The target is a helix-turn-helix domain protein from Mycobacteroides: MTQFSPNSPTPTDTLLTVPQALEALKISRTHFYRLRGEGKIKTLQLGARTLVPQREISRLINEALGEAS
The starting binder is a nanobody, numbered sequentially along the chain shown: QVQLQESGGGLVQAGGSLRLSCAASGSTSRILRMGWYRQAPGKQRELVAHSLGNKFTHYADSVKGRFTISRDNAKNTVYLQMNSLKPEDTAVYYCNAAIVYSGIYTYDYWGQGTQVTVSS

Predicted starting complex, target first:
């Protein structure tokens, strides 16, 4: 019986496409790129492709739900 | 189970103002986004404005500067203040809420709509 699975990705390391990020946040593409331009969403650029870490989506959701003060 | 109830629609002359309200009830603890969409006859439903929490708002270009969205999170209520109304704003206005159920999973809920008619 093996003890562990090898190298499984964690939820925080998953990379989403922009359409997947829009579905998670329920926002328009225009709003997404405005937020990126304002520094509110961190993204990774791989050539012409924009990828969004799932951890970043979770952070924005938590911020919108009223984290902190 | 979330229910959305719109109010505040009606008939108004061009240049006038209306304020729409939408109250959410039911399982409302994790409302991510509340907002307003509209649909004119023969057209697709379009975004008017939405707010992620109280922090991030977005408006369609056609209403920017004239409409203001706001939320009262204690009452789970979203408002749309519509100023300088034009006949092309005539539509059924729908309230929408997106609820986070788990992690990054969200579902949309929709109200029944309220008619806004702007006469010249």
């Amino acid at each position: 019986m093996t003890q562990f699975s090898p190298n499984s990705p964690t939820p925080t390391d998953t990379l989403l496409t922009v359409p997947q990020a829009l579905e998670a946040l329920k926002i328009s593409r225009t709003h997404f790129y405005r937020l990126r331009g304002e520094g509110k969403i961190k993204t990774l650029q791989l050539g012409a492709r924009t990828l969004v870490p799932q951890r970043e989506i979770s952070r924005l959701i938590n911020e919108a739900l009223g984290e902190a003060s | 189970q979330v229910q959305l109830q719109e109010s505040g629609g009606g008939l108004v002359q061009a240049g006038g103002s209306l304020r729409l309200s939408c109250a959410a009830s039911g399982s409302t603890s994790r409302i991510l986004r509340m907002g307003w969409y509209r649909q004119a006859p023969g057209k697709q439903r379009e975004l008017v404005a939405h707010s992620l929490g109280n922090k991030f708002t977005h408006y369609a270009d056609s209403v920017k500067g004239r409409f203001t969205i706001s939320r009262d999170n204690a009452k789970n209520t979203v408002y749309l203040q519509m100023n300088s109304l034009k006949p092309e704003d005539t539509a059924v206005y729908y309230c929408n809420a997106a609820i986070v159920y788990s992690g990054i999973y969200t579902y949309d809920y929709w109200g029944q709509g309220t008619q806004v008619t702007v006469s010249s």
Every structure and every verdict below is a computer model's reading of the interface, and none of it has been measured in a laboratory.

Problem: The first candidate makes two substitutions in the starting design, T57R in CDR2 and V100Y in CDR3. What do a long positive side chain and a large aromatic one do here?

Solution: The modelled interface improves, and both substitutions carry forward into the working design. The starting design has no reliably predicted placement on the target, so there are no old contacts to compare. In the new model, Tyr100 lies against the target's Ile61 and Leu65, while Arg57 only grazes its His31 and Arg34. An aromatic ring plausibly suits that greasy patch, but the two changes arrive together and neither can claim the gain.

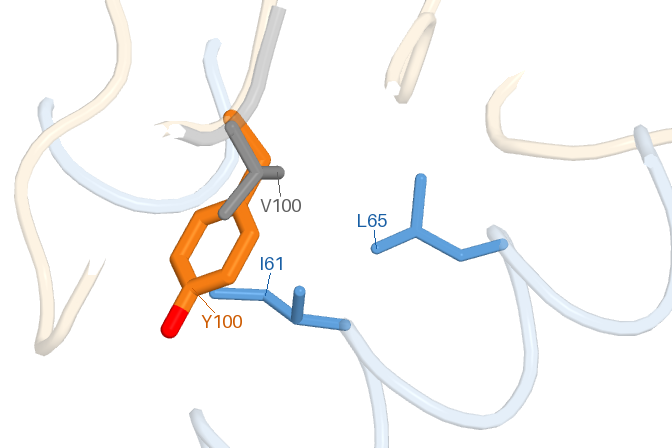
Close-up of V100Y beside the target's Ile61 and Leu65, with the old side chain gray, the new one orange and the target's residues blue. Throughout, dashed lines are the polar contacts of just the one model drawn; a bond that most other predictions lack is treated as absent in the text.

Problem: Candidate 2 changes three CDR2 positions at once: N54E, F56S and H58W. How does the loop take it?

Solution: It is a far poorer predicted binder, and the working design is kept. Before the change, Asn54 hydrogen-bonds the target's Glu67 through its own backbone, and its side chain bonds Glu67's backbone. Phe56 lies against the target's Leu35 and Lys40; His58 touches Thr30, His31 and Arg34 and hydrogen-bonds Arg34. Afterwards the model no longer places the binder with confidence, so none of these contacts can be relied on. Three changes at once leave the cause open.

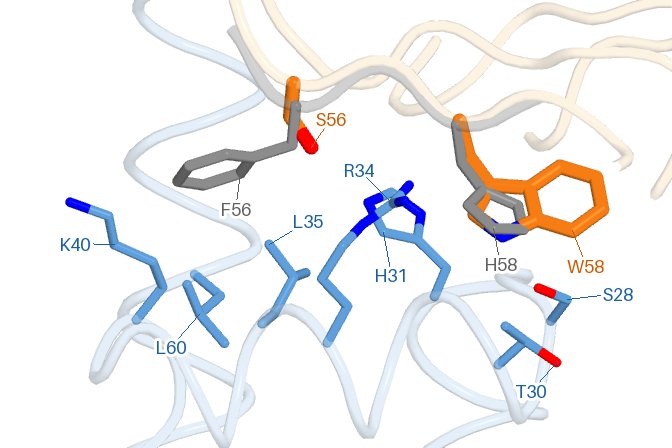
Close-up of H58W and F56S, laid onto the earlier design's pose, near the target's His31, Arg34, Leu35 and Lys40.

Problem: Candidate 3 makes one substitution, N54E in CDR2. What does swapping a neutral amide for an acid do?

Solution: The modelled interface deteriorates sharply, so Asn54 stays. Its paired hydrogen bonds with the target's Glu67 disappear along with any trustworthy placement. A likely reason is charge: Glu54 brings a second negative group close to the target's own glutamate.

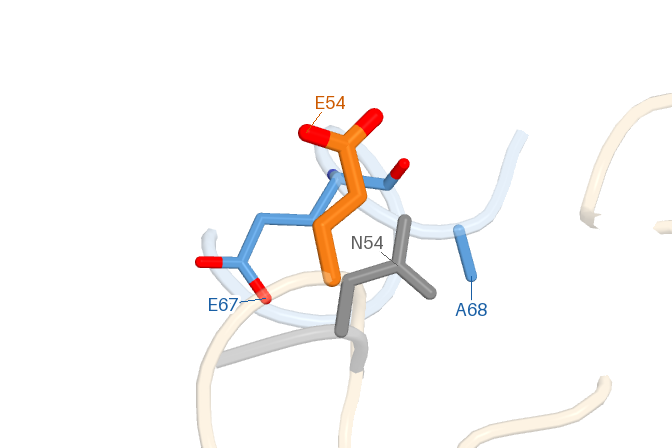
Close-up of N54E, laid onto the earlier design's pose, near the target's Glu67 and Ala68.

Problem: Candidate 4 tests H58W alone, in CDR2. Does a larger aromatic side chain serve as well as histidine?

Solution: It is predicted to bind worse, though the drop is not among the steepest, and His58 is retained. Histidine's contacts with the target's Thr30 and His31, and its hydrogen bond to Arg34, give way to an uncertain placement. Tryptophan's extra bulk may be hard to accommodate with the rest of the loop as it is.

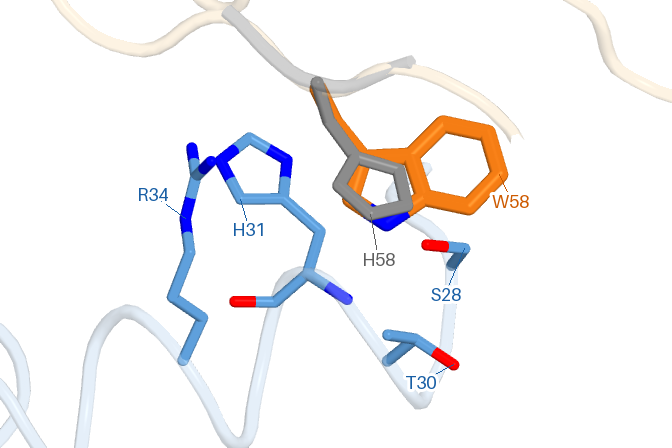
Close-up of H58W near the target's Ser28, Thr30, His31 and Arg34.

Problem: Candidate 5 is K55I in CDR2, a charged side chain exchanged for a greasy one. What follows?

Solution: A much poorer predicted binder follows, and the working design does not change. Lys55 rests against the target's Glu67 and also hydrogen-bonds it through its backbone; with Ile55, no dependable placement remains. Isoleucine cannot offer the positive charge that plausibly suits an acidic neighbor.

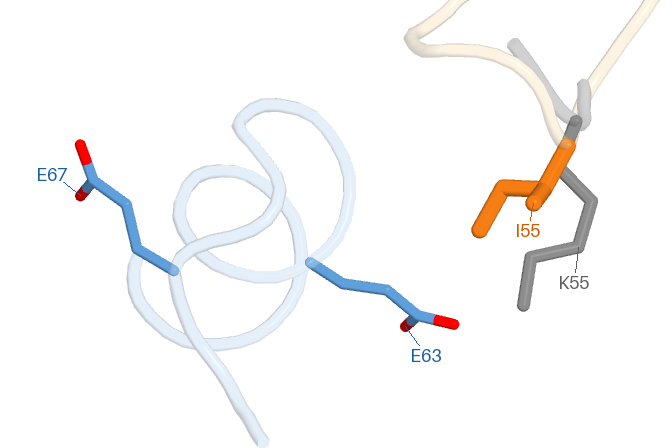
Close-up of K55I near the target's Glu63 and Glu67.

Problem: Candidate 6 spreads its substitutions over all three loops: R33W in CDR1, H50Q in CDR2 and G103E in CDR3. Can the interface absorb them?

Solution: Not according to the model, which predicts much worse binding; all three are dropped. Arg33 touches the target's Lys26 and hydrogen-bonds its backbone. His50 nestles against Ile27, Ser28 and His31, with a hydrogen bond to His31, and Gly103 just brushes Ile61. None of this survives in a credible placement, and the result cannot be divided among the three.

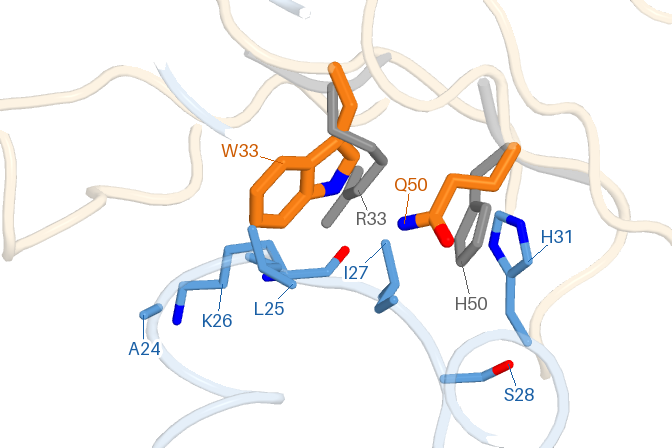
Close-up of R33W and H50Q, laid onto the earlier design's pose, near the target's Lys26, Ile27, Ser28 and His31.

Problem: Candidate 7 combines L32F in CDR1 with F56N and Y59S in CDR2. Which way does the prediction move?

Solution: The modelled interface becomes far worse, and the working design stands. Leu32 sits against the target's Leu25 and Ile61, and Phe56 against Leu35 and Lys40, while Tyr59 has no lasting contact to lose. The new model gives no placement worth interpreting. Phe32 may be too bulky for leucine's spot, but the other substitutions could equally be at fault.

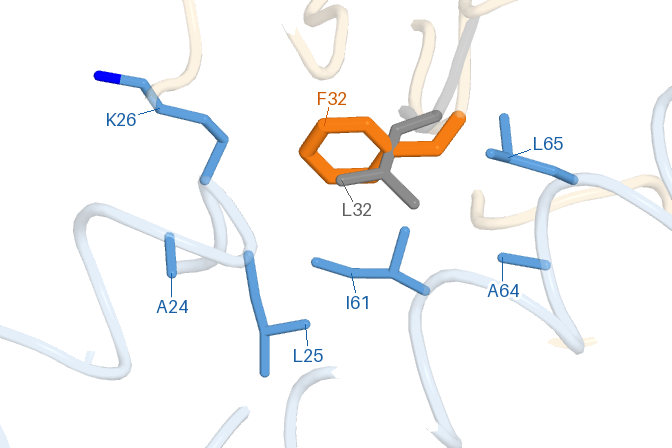
Close-up of L32F, laid onto the earlier design's pose, near the target's Leu25, Ile61 and Leu65.

Problem: Candidate 8 pairs K55H with H58W, both in CDR2. What happens when these two contact residues change together?

Solution: The pair is predicted to bind much worse, so Lys55 and His58 both remain. Lys55's contacts with the target's Glu67 are lost, as are His58's with Thr30, His31 and Arg34, because the placement is again unreliable. H58W alone already lowers the prediction; adding K55H goes with a larger drop, perhaps because histidine is a shorter and weaker positive partner for Glu67.

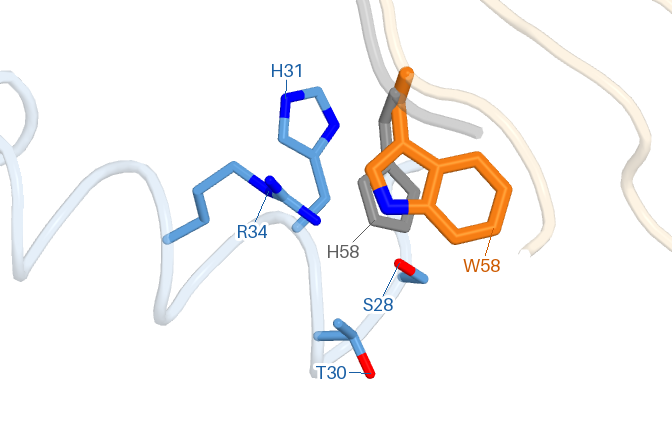
Close-up of H58W near the target's Ser28, Thr30, His31 and Arg34.

Problem: Candidate 9 joins R33V in CDR1 to N54E and H58W in CDR2. What does this trio do?

Solution: It is a better predicted binder, and all three substitutions enter the working design. Val33 still touches the target's Lys26 but gives up Arg33's hydrogen bond. Glu54 makes no lasting contact, and Lys55 loses its backbone bond to Glu67. Trp58 now lies against Ser28, Thr30 and His31; Leu52 and Phe56 both reach Leu60, and Phe56 also meets Glu63. Removing a positive charge beside Lys26 may help, though the trio's gain cannot be assigned to one member.

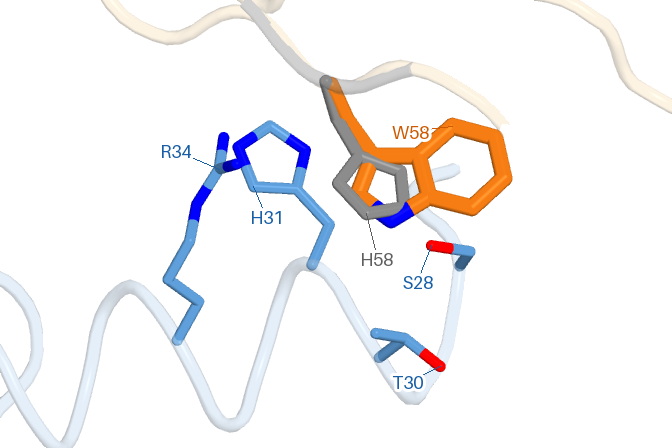
Close-up of H58W near the target's Ser28, Thr30, His31 and Arg34.

Problem: Candidate 10 is I31M in CDR1, one greasy side chain for another. Does the shape matter?

Solution: The prediction is worse, and Ile31 is kept. Yet both Ile31 and Met31 touch the target's Leu65 only lightly, so the contacts do not explain the decline.

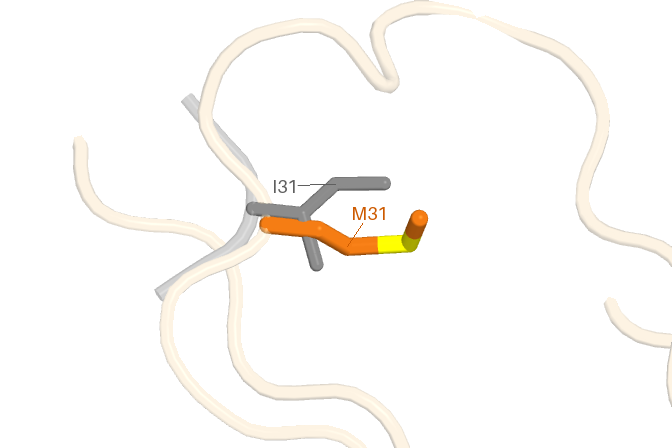
Close-up of I31M, with no target residue close enough to be drawn.

Problem: Candidate 11 returns to the same CDR1 position with I31E. What does a negative charge do there?

Solution: The modelled interface deteriorates badly, and Ile31 stays again. Its light touch on the target's Leu65 is gone, with no confident placement in its stead. An acid is probably a poor neighbor for a leucine.

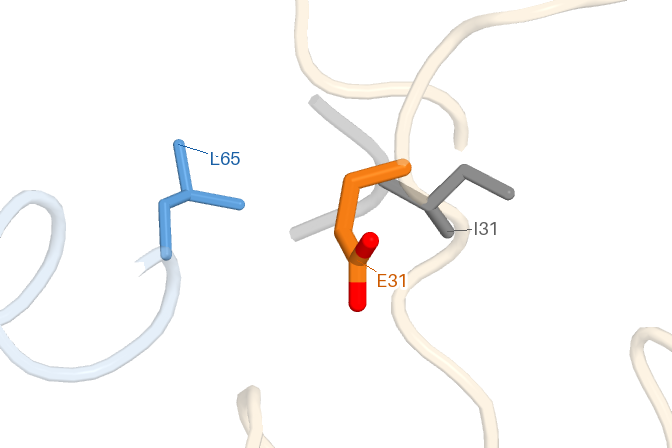
Close-up of I31E near the target's Leu65.

Problem: Candidate 12 substitutes H50T and L52M in CDR2 and I104S in CDR3. How well do these replacements stand in for the originals?

Solution: Poorly, by the model's account: this is a far worse predicted binder, and nothing is carried forward. His50 contacts the target's Ile27, Ser28 and His31, and hydrogen-bonds His31. Leu52 fits against Ile27, Leu60 and Ala64, and Ile104 against Ala24 and Gln54. All this is lost from view as the placement turns doubtful. Thr50 and Ser104 are smaller than what they replace, which may thin the contact, but the share of each is unknown.

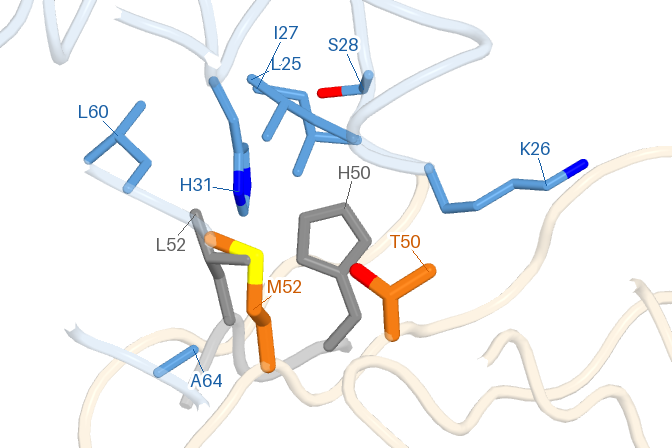
Close-up of L52M and H50T near the target's Ile27, Ser28, His31, Leu60 and Ala64.

Problem: Candidate 13 alters two CDR3 residues, Y100N and I104R. Can polar side chains hold these places?

Solution: The prediction falls steeply, and the working design keeps Tyr100 and Ile104. Asn100 still touches the target's Ile61 but loses Leu65, while Arg104 finds no lasting substitute for Ile104's contacts with Ala24 and Gln54. The likely cost is greasy surface, though the two losses are not separated.

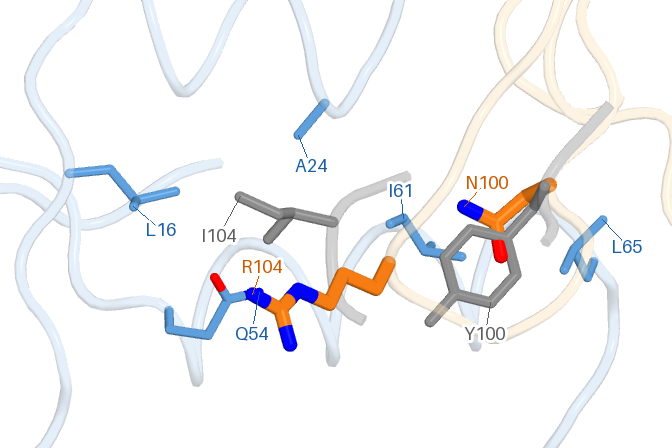
Close-up of Y100N and I104R near the target's Ala24, Gln54, Ile61 and Leu65.

Problem: Candidate 14 brings R30S and V33T in CDR1 together with W58I in CDR2. What becomes of the contacts?

Solution: They dissolve into an uncertain placement, and binding is predicted to be much worse; the working design is untouched. Arg30 only skims the target's Leu65, but Val33 rests on Lys26 and Trp58 on Ser28, Thr30 and His31. Ile58 offers less surface than tryptophan, a plausible but unproven part of the loss.

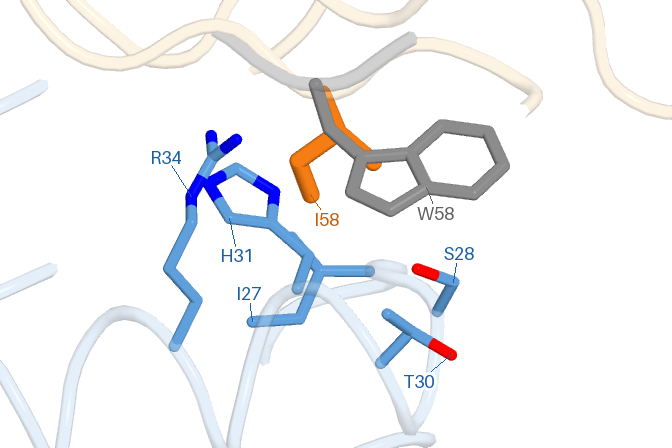
Close-up of W58I, laid onto the earlier design's pose, near the target's Ser28, Thr30 and His31.

Problem: Candidate 15 places tyrosine at two CDR2 positions, L52Y and W58Y. Is an aromatic ring enough at each?

Solution: The model says no: the interface is far poorer, and Leu52 and Trp58 remain. Leu52's contacts with the target's Ile27, Leu60 and Ala64, and Trp58's with Ser28, Thr30 and His31, have no reliable successors. Tyr52 may be too large and polar for a site that holds leucine, but W58Y may contribute too.

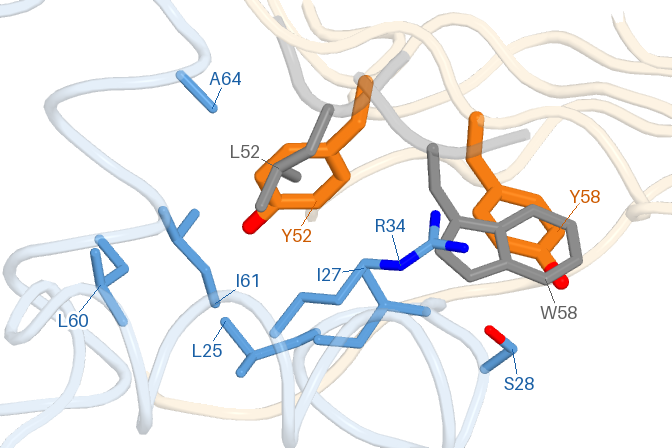
Close-up of L52Y and W58Y near the target's Ile27, Ser28, Leu60 and Ala64.

Problem: Candidate 16 is the single substitution F56S in CDR2. What does exchanging a large ring for a small hydroxyl do?

Solution: The modelled interface improves greatly, and Ser56 joins the working design. Phe56's contacts with the target's Leu35, Lys40, Leu60 and Glu63 vanish, and Ser56 hydrogen-bonds His31 instead. Trp58 gains a hydrogen bond to Thr30 while no longer lying against it, and His50 no longer rests on His31. A small polar side chain may simply suit this partly charged surface better. Candidate 2 differs from this design only in having Arg33 rather than Val33, so Val33 appears crucial in this setting.

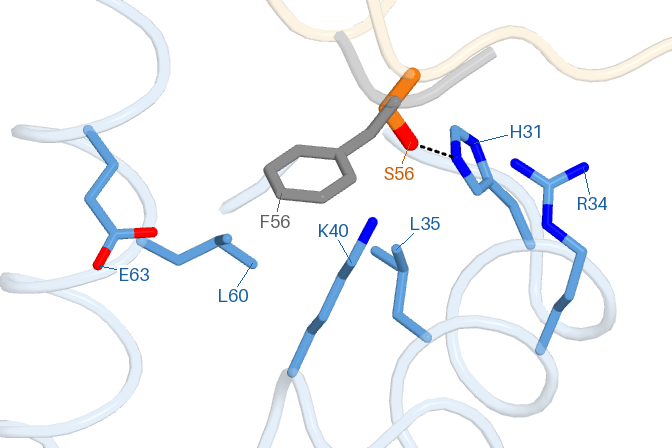
Close-up of F56S near the target's His31, Leu35, Lys40, Leu60 and Glu63.

Problem: Candidate 17 reverses two earlier CDR2 changes, with R57T and W58H. Are they still needed?

Solution: As a pair, apparently so: the candidate is predicted to bind far worse, and Arg57 and Trp58 stay. Arg57's backbone hydrogen bond to the target's Arg34 is lost, and Thr57 merely grazes His31 and Arg34. His58 keeps a hydrogen bond to Ser28 and touches Thr30 and His31, but loses the bond to Thr30. Leu52 also parts from Leu60. Histidine's smaller surface may matter, but the blame remains shared.

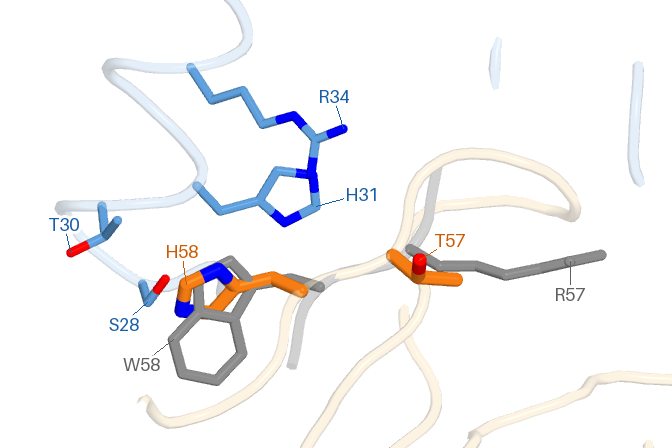
Close-up of W58H and R57T near the target's Ser28, Thr30, His31 and Arg34.

Problem: Candidate 18 restores phenylalanine with S56F and adds W58Y, both in CDR2. Do the larger ring at 56 and the smaller one at 58 balance out?

Solution: They do not; this is a much poorer predicted binder, and the working design holds. Phe56 recovers the target's Leu35, Lys40, Leu60 and Glu63, His50 touches His31, and Lys55 forms a salt bridge with Glu63. Against that, Ser56's hydrogen bond to His31 and Trp58's to Ser28 and Thr30 are gone. The lost polar bonds may outweigh the added contact, so more touching is not necessarily better.

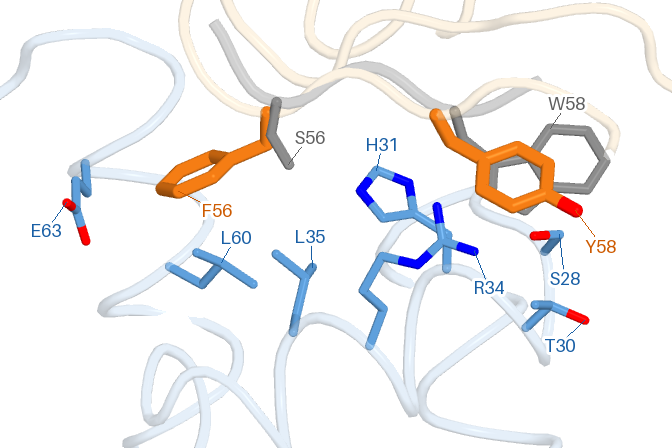
Close-up of W58Y and S56F near the target's Ser28, Thr30, His31, Leu35, Leu60 and Glu63.

The best design overall is candidate 16, predicted to be far better than the start and carrying R33V, N54E, F56S, T57R, H58W and V100Y: QVQLQESGGGLVQAGGSLRLSCAASGSTSRILVMGWYRQAPGKQRELVAHSLGEKSRWYADSVKGRFTISRDNAKNTVYLQMNSLKPEDTAVYYCNAAIYYSGIYTYDYWGQGTQVTVSS

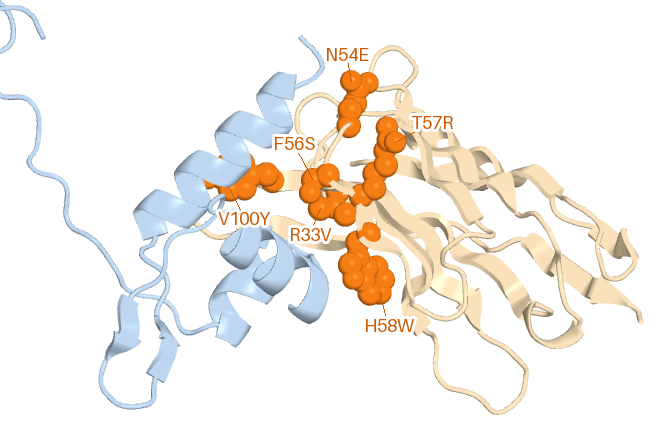
The whole final complex, with the target pale blue, the binder pale orange, and the side chains that differ from the start shown as orange spheres.

What does this target want from a binder? The predictions favor greasy side chains where the target is greasy: Leu32 and Tyr100 against its Leu25, Ile61 and Leu65, Leu52 against Ile27, Leu60 and Ala64, and Ile104 near Leu16 and Ala24. Polar replacements at 100 and 104 fare badly, though only in combinations. At 31, isoleucine is preferred, and an acid is strongly disfavored.

Around the target's Lys26, the predictions favor uncharged Val33, with Asp108 supplying a salt bridge. Near Glu67 they favor Lys55. Glu54 is harder to judge: harmful alone, it is accepted alongside Val33 and Trp58, and finally hydrogen-bonds Glu67 through its backbone.

Along the target's Ser28, Thr30 and His31, the favored set is His50, small polar Ser56 and Trp58. Tryptophan at 58 depends on its surroundings, since it lowers the prediction when introduced alone. Arg57 adds a backbone bond to Arg34, but its own worth is never isolated. The choices to avoid are an acid at 31, loss of the positive charge at 55, and, in the final setting, a bulky ring at 56.